# Minibinder replacements against a Saccharibacteria Gcp-like protein

The target was a Gcp-like domain-containing protein from Candidatus Saccharibacteria.

Target sequence: MIVLWNSAEMTVQLTLIDGDKRTDYEWVAERNLARDMLAYLRDRLAENEASFADISGIGVFRGPGSFTGLRIGLAVLNTIAHEQRIPIVGVTGDAWREECLARLQNGRNDEIVLPEYGAEARITKPRK

Starting binder: SEEEEFLEIMEENIEEFEEEVEKLEESVEDQPDLRLAKMILYVLKEELKAMKEFLENPELRKSLEEFFEYVDEAYIEAQKNKEEAYEKMQ

Predicted starting complex, target first:
Amino acid sequence: MIVLWNSAEMTVQLTLIDGDKRTDYEWVAERNLARDMLAYLRDRLAENEASFADISGIGVFRGPGSFTGLRIGLAVLNTIAHEQRIPIVGVTGDAWREECLARLQNGRNDEIVLPEYGAEARITKPRK
Amino acid sequence: SEEEEFLEIMEENIEEFEEEVEKLEESVEDQPDLRLAKMILYVLKEELKAMKEFLENPELRKSLEEFFEYVDEAYIEAQKNKEEAYEKMQ
């Protein structure tokens, strides 16, 4: 099963891919993301008759977006990827789900995904 | 500042998660994800520590970008060390 995750905004987007089956979830996590994310993901996997052990790849929208949402989401997902020995990829852009799937299908593993912080920090590094 | 605001938000989130992990740890019921939860908590606490260290040192405080870079470096190191930290907590 492939997990596609975006917590860059207050509404979390989760997509589960199981072969040719796609299931989409939205969750308004607000201030409860850190407390509830691990259980939320476990429960959504269980609704699809899966556990963390059944994850074969993780795709994440890495930003730009909410600092808190990105860091909490990535802390959870990078830790799962490392402990379960599964590939993780991080992308930006509107077509992030399709890009994540393509990269995972090509055997890519970013190992540790970091947040993308913002356009001003990304485009031209300020001279100090 | 924005950095101080982020620190406060992250600290609140991490404290709430830590309380949930403590409840799971004290439960007699099977807690299949406790190991993952404790490793995630370690990583988040190391990020928080790095945020505090950055803000408490005037020589480090230069920009929001440098704040994030400092925290990212600590995060990468925490991801490398989380299994050892978990074993010491046992």

All structures and binding outcomes here were predicted by computation, and none was measured in an assay.

## Step 1: p.Glu20Arg and p.Glu47Trp

In binder helix 1, Glu20 rested against target Arg35, while Glu47 in helix 2 formed a salt bridge with target Arg71. The pair brought a predicted loss and was dropped. Trp47 touched target Phe67, Thr68, Arg71 and Ile72. Arg20 paired with target Asp36 but also sat beside Arg35, so repulsion or tryptophan's bulk may have hurt.

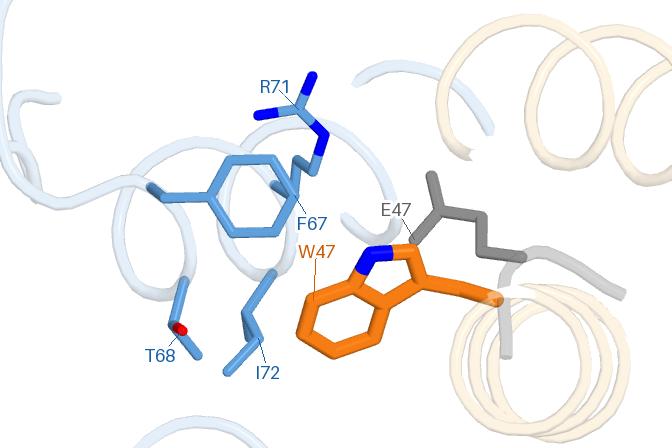
p.Glu47Trp near target Phe67, Thr68, Arg71 and Ile72, with the old side chain gray, the new one orange and target residues blue. In every panel, a dashed line is a polar contact in that particular model; the description keeps to bonds found in a majority of the models.

## Step 2: p.Asp33Val and p.Val71Leu

The binder's loop residue Asp33 was salt-bridged to target Arg42, and its helix 3 Val71 touched target Arg71. The ranking hardly moved, so the starting design stayed. Val33 met target Leu38 and Phe52, and Leu71 added target Phe67. Hydrophobic contact perhaps offset the missing charge pair.

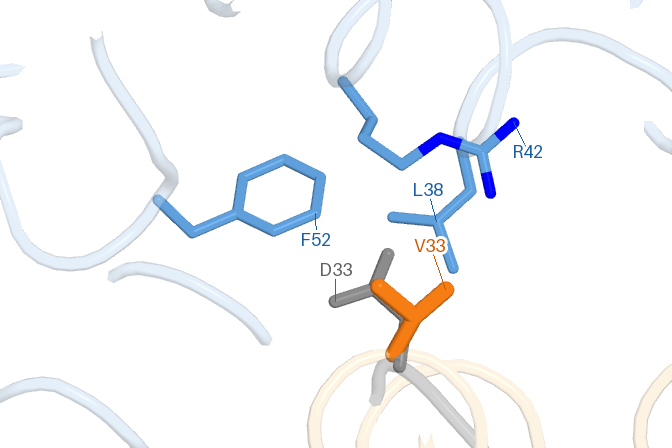
p.Asp33Val with target Leu38, Arg42 and Phe52.

## Step 3: p.Ile76Leu and p.Glu83Ala

On binder helix 3, Ile76 lay against target Leu114, and Glu83 faced the target's own Glu83. The prediction was essentially unchanged, and neither replacement was kept. Leu76 also reached target Ile112 and Ala83 removed the like-charge pairing, suggesting that these exchanges mattered little.

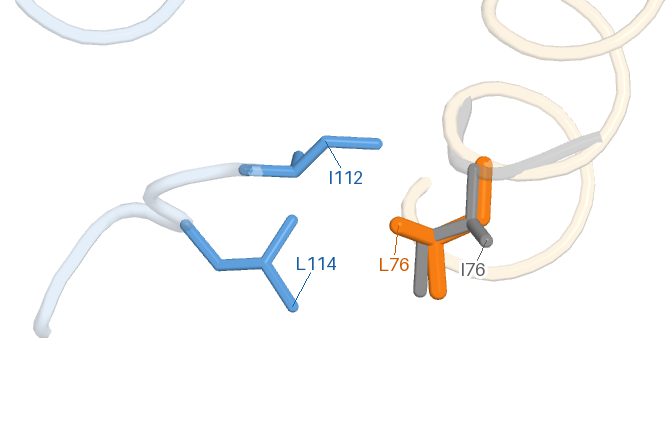
p.Ile76Leu with target Ile112 and Leu114.

## Step 4: p.Glu47Lys

This replacement reversed the charge of binder Glu47, the salt-bridge partner of target Arg71. It ranked higher and became the running best. Lys47 lay against Arg71 despite their like charges, and the binder shifted, bringing its Asn13 to target Phe67 and its Glu16 to target Arg31 and Thr68. The new seating may have helped, since local charge did not explain the gain.

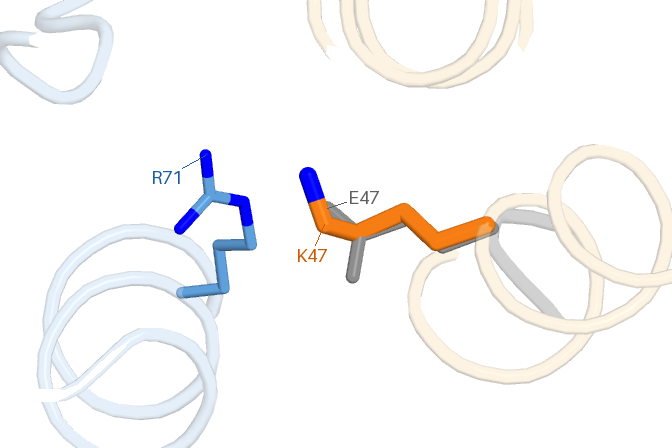
p.Glu47Lys beside target Arg71.

## Step 5: p.Met39Leu and p.Gln79Met

Binder Met39, in helix 2, touched target Glu83. Gln79, in helix 3, hydrogen-bonded to target Thr79 and contacted Ile112. A predicted gain made this pair part of the running best. Leu39 kept the Glu83 contact, while Met79 lay across target Asn78, His82 and Ile112. A flexible nonpolar chain plausibly suited that patch, though either replacement could have been responsible.

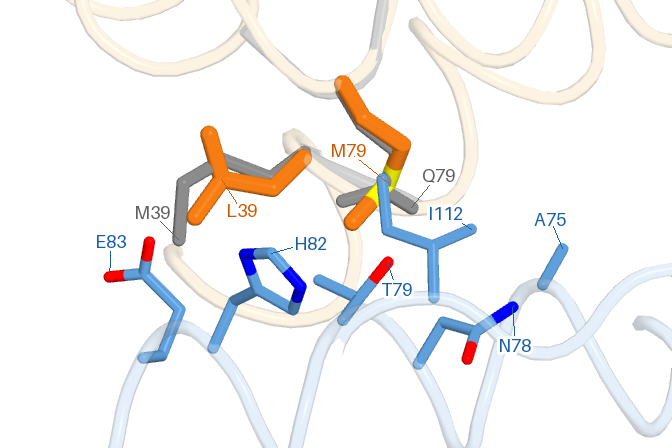
p.Gln79Met and p.Met39Leu with target Asn78, Thr79, His82, Glu83 and Ile112.

## Step 6: p.Phe67Met and p.Phe68Ile

Both binder rings, early in helix 3, touched target Phe67, and Phe68 also reached target Tyr117, Glu120 and Ala121. The variant ranked far lower and was discarded. Neither new side chain held a lasting contact, and the binder moved. At least one ring probably anchored this end of the helix.

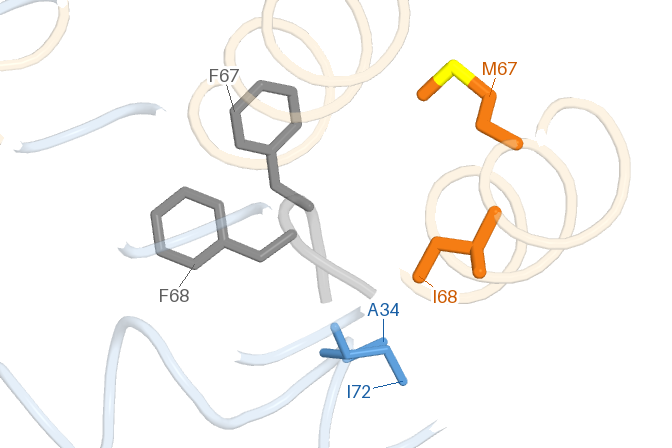
p.Phe68Ile and p.Phe67Met near target Ala34 and Ile72, with the old binder laid onto the new pose.

## Step 7: p.Phe6Tyr and p.Phe68Tyr

Binder Phe6, in helix 1, contacted target Thr124 and Lys125, while Phe68 sat among target Phe67, Tyr117, Glu120 and Ala121. With no clear predicted change, the running best stood. Tyr6 only grazed target Ile123, but Tyr68 retained Phe67 and Tyr117, presumably because the ring survived.

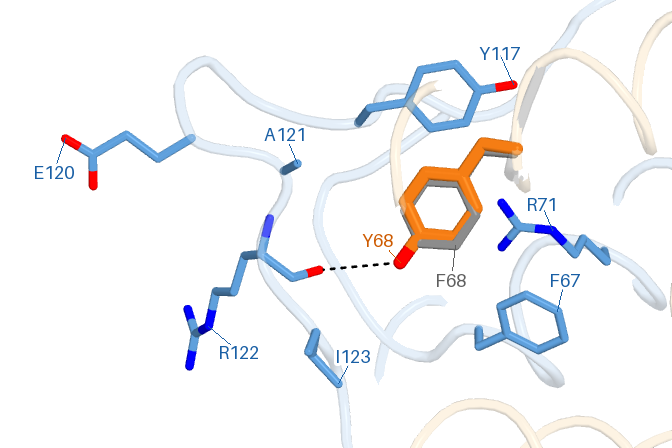
p.Phe68Tyr with target Phe67, Tyr117, Glu120 and Ala121.

## Step 8: p.Glu2Asp and p.Glu3Arg

These glutamates at the binder's N-terminus touched target Pro126, and Glu3 paired with target Lys128. The variant ranked about level and was set aside. Both positions lost steady contact, suggesting that these interactions contributed little.

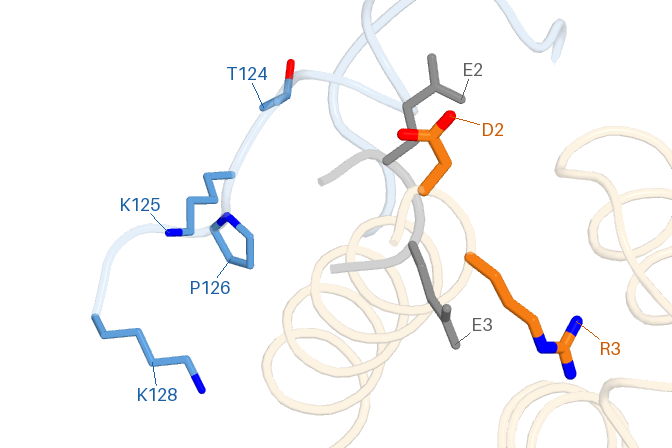
p.Glu3Arg and p.Glu2Asp near target Pro126 and Lys128.

## Step 9: p.Leu39Tyr and p.Met51Ser

Along binder helix 2, Leu39 met target Glu83 and Met51 met target Phe67. A large predicted loss ruled the pair out. The binder could not be placed reliably, so crowding by tyrosine and lost hydrophobic cover from serine remained guesses.

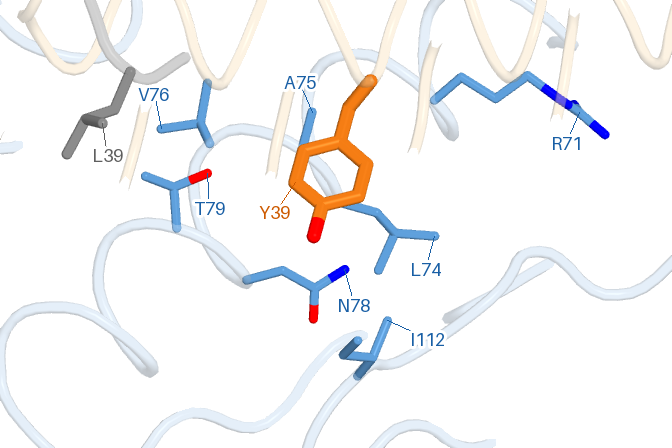
p.Leu39Tyr near target Ala75, Val76 and Thr79, with the variant laid onto the earlier design's pose.

## Step 10: p.Pro58Lys

Pro58, in a binder loop, only brushed target Lys125. Its replacement made little predicted difference and was not retained. Lys58 found no regular partner, as might be expected at the interface's edge.

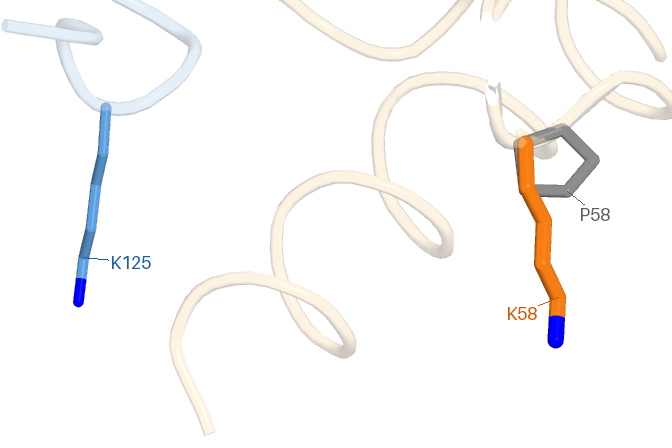
p.Pro58Lys near target Lys125.

## Step 11: p.Leu36Arg and p.Met79Val

Binder Leu36, in helix 2, nestled against target Leu38, Thr79 and Ile80, while Met79 covered target Asn78, His82 and Ile112. This combination ranked much lower and was rejected. No trustworthy pose emerged. Arginine may have forced charge into a largely nonpolar patch, or short, branched valine may have fitted poorly.

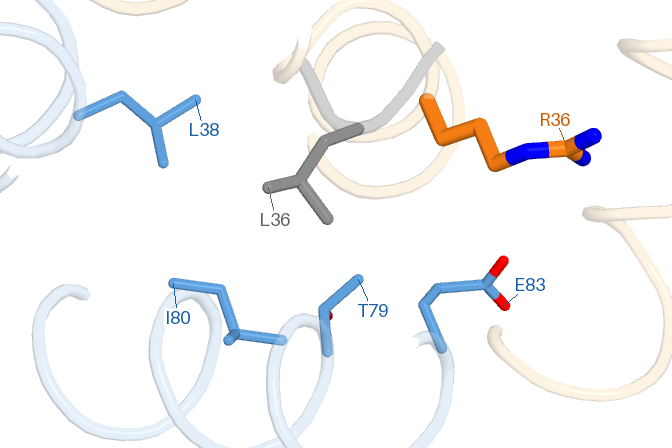
p.Leu36Arg near target Leu38, Thr79 and Ile80, with the variant laid onto the earlier design's pose.

## Step 12: p.Ile76Pro

Binder Ile76 touched target Leu114 from within helix 3. The predicted loss was steep, and isoleucine stayed. Pro76 scarcely reached target Ile112, and binder Asp72 also lost Leu114. Proline cannot donate a backbone hydrogen bond, so it likely disturbed the helix.

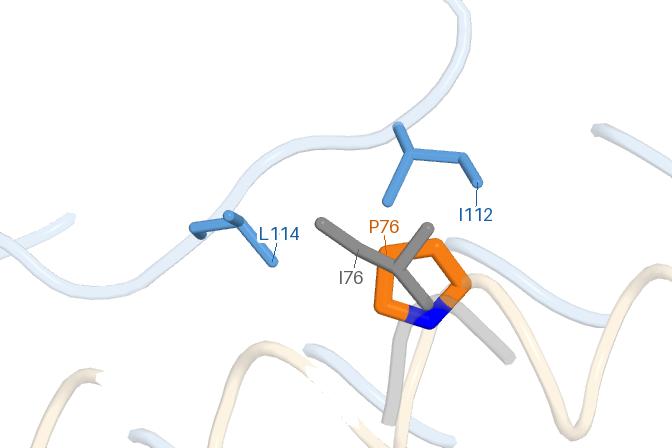
p.Ile76Pro with target Ile112 and Leu114.

## Step 13: p.Glu3Gln and p.Leu36Ala

Binder Glu3 contacted target Pro126 and Lys128, and Leu36 contacted target Leu38, Thr79 and Ile80. The ranking held roughly steady, leaving the running best in place. Gln3 lost its partners and Ala36 just skimmed Thr79, so leucine's bulk seemed dispensable.

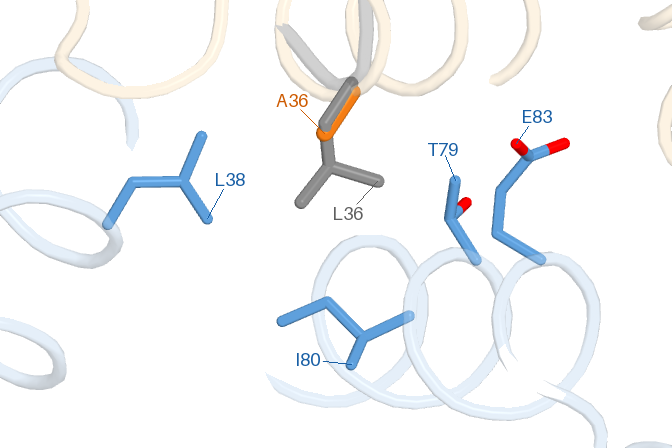
p.Leu36Ala with target Leu38, Thr79 and Ile80.

## Step 14: p.Phe68Tyr and p.Tyr75His

In binder helix 3, Phe68 lay against target Phe67, Tyr117, Glu120 and Ala121. Tyr75 touched target Ala75 and Leu114 and hydrogen-bonded to Asn78. Together the replacements gave a predicted gain and entered the running best. Tyr68 added a hydrogen bond to target Glu120, while the smaller His75 kept the Asn78 bond and traded Leu114 for target Leu74. Since Tyr68 had appeared in the level step 7, histidine may have mattered, but neither was tried alone.

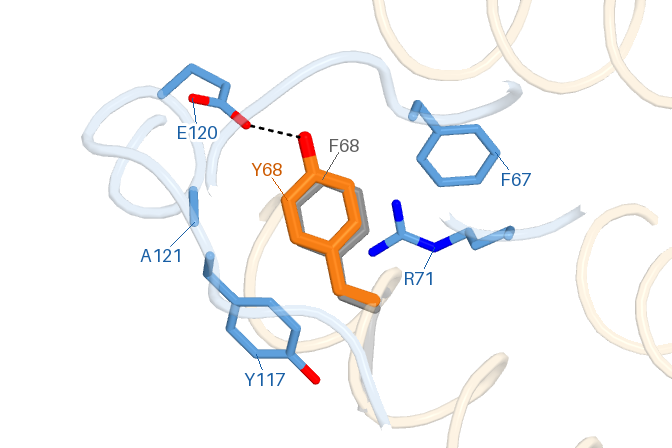
p.Phe68Tyr with target Phe67, Tyr117, Glu120 and Ala121.

## Step 15: p.Glu20Tyr and p.Ala37Met

Binder Glu20 by now hydrogen-bonded to the backbone of target Asn32, Leu33 and Ala34, while Ala37 in helix 2 hardly reached target Leu38. The pair ranked far lower and was abandoned. Met37 gained Leu38, but the binder shifted and Tyr20 merely grazed target Arg42. Losing a carboxylate suited to backbone amides was a plausible cause, as was methionine's added bulk.

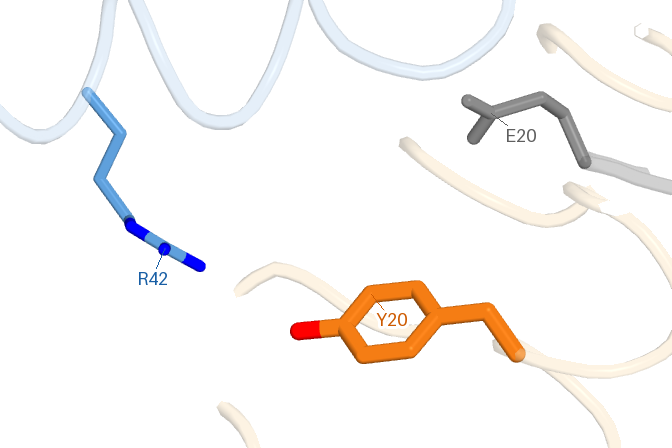
p.Glu20Tyr near target Arg42, with the old binder laid onto the new pose.

## Step 16: p.Lys62Ser and p.Ile76Phe

The binder's loop residue Lys62 bonded backbone to backbone with target Lys125, and Ile76 touched target Leu114. Neither gain nor loss was evident in the prediction, so both original residues stayed. Ser62 preserved the bond, which needed no particular side chain, and Phe76 switched to target Ile112, apparently an equivalent hydrophobic partner.

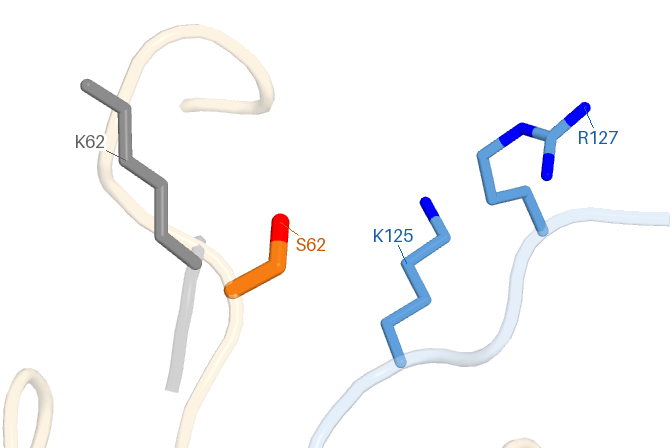
p.Lys62Ser with target Lys125 and Arg127.

## Step 17: p.Asn13Phe

Asn13 in binder helix 1 rested on target Phe67. Replacing it caused a large predicted loss and was not carried forward. Phe13 still touched Phe67, but the binder's N-terminus lost target Ile123 and Pro126. The larger ring may have pried the helix away.

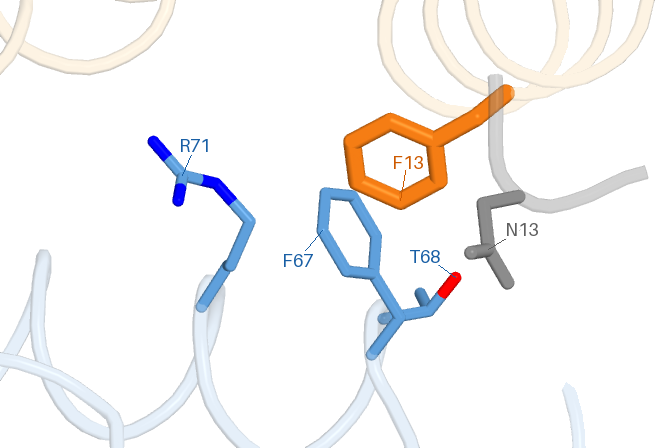
p.Asn13Phe with target Phe67, Thr68 and Arg71.

## Step 18: p.Glu3Tyr

Binder Glu3 lay against target Pro126. The tyrosine variant ranked lower, and glutamate remained. Tyr3 made no lasting contact, and the binder shifted, with helix 1 regaining some starting contacts. Arginine and glutamine had also lost Pro126 without an evident cost, so that contact alone did not explain the result.

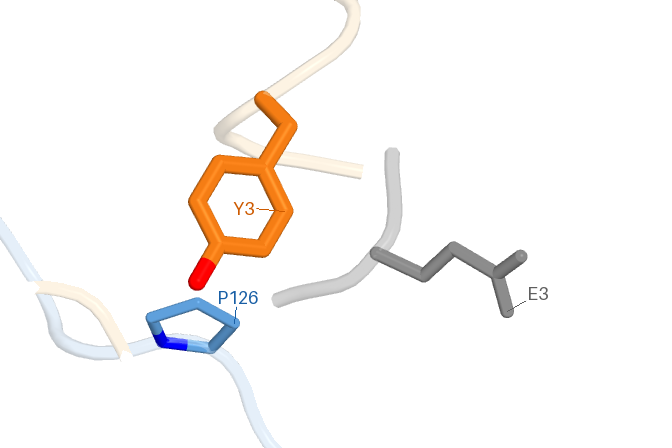
p.Glu3Tyr near target Pro126, with the old binder laid onto the new pose.

## Step 19: p.Leu39Arg and p.Met79Arg

Binder Leu39 touched target Glu83, and Met79 spanned target Asn78, Thr79, His82 and Ile112. The double replacement was rejected after a heavy predicted loss. Arg39 formed a salt bridge with Glu83 and Arg79 hydrogen-bonded to His82, but the pose changed. These polar bonds probably could not repay the lost nonpolar packing.

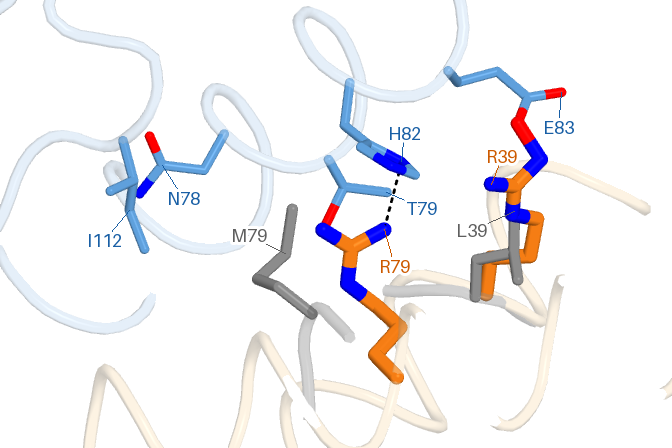
p.Met79Arg and p.Leu39Arg with target Asn78, Thr79, His82, Glu83 and Ile112.

## The final design and the target's preferences

The best design came from step 14 and carried p.Met39Leu, p.Glu47Lys, p.Phe68Tyr, p.Tyr75His and p.Gln79Met. It ranked far higher than the start, with a confidently predicted interface.

Final binder: SEEEEFLEIMEENIEEFEEEVEKLEESVEDQPDLRLAKLILYVLKEKLKAMKEFLENPELRKSLEEFYEYVDEAHIEAMKNKEEAYEKMQ

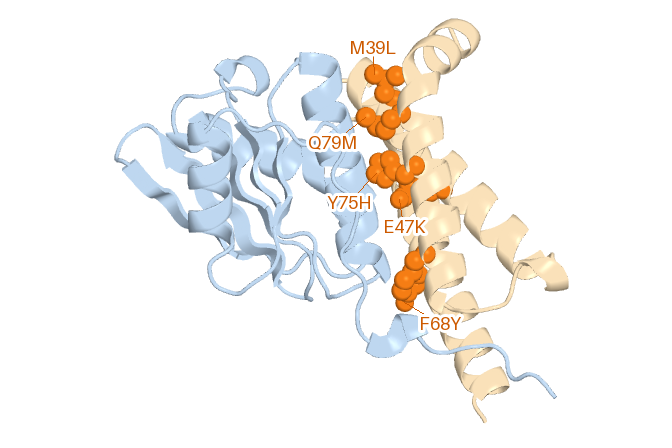
The final complex, with the target pale blue, the binder pale orange and side chains differing from the start as orange spheres.

The predictions favored aromatic rings at binder positions 67 and 68 against target Phe67, with Tyr68 also reaching target Tyr117 and Glu120. Binder Glu20 supplied a carboxylate to the target's Asn32–Ala34 backbone, and lysine outranked glutamate at binder position 47. Along the target helix spanning Arg71 to Glu83, the favored design offered nonpolar Leu39 and Met79 plus a hydrogen-bonding His75. Binder Ile40 and Leu44 also lay against that helix but were never varied.

The predictions argued against proline at binder position 76, a bulky ring at 13 and tyrosine at 3. Pairs that removed both helix 3 phenylalanine rings, replaced Glu20, or put arginine at 36, 39 or 79 also ranked lower, although individual blame remained uncertain.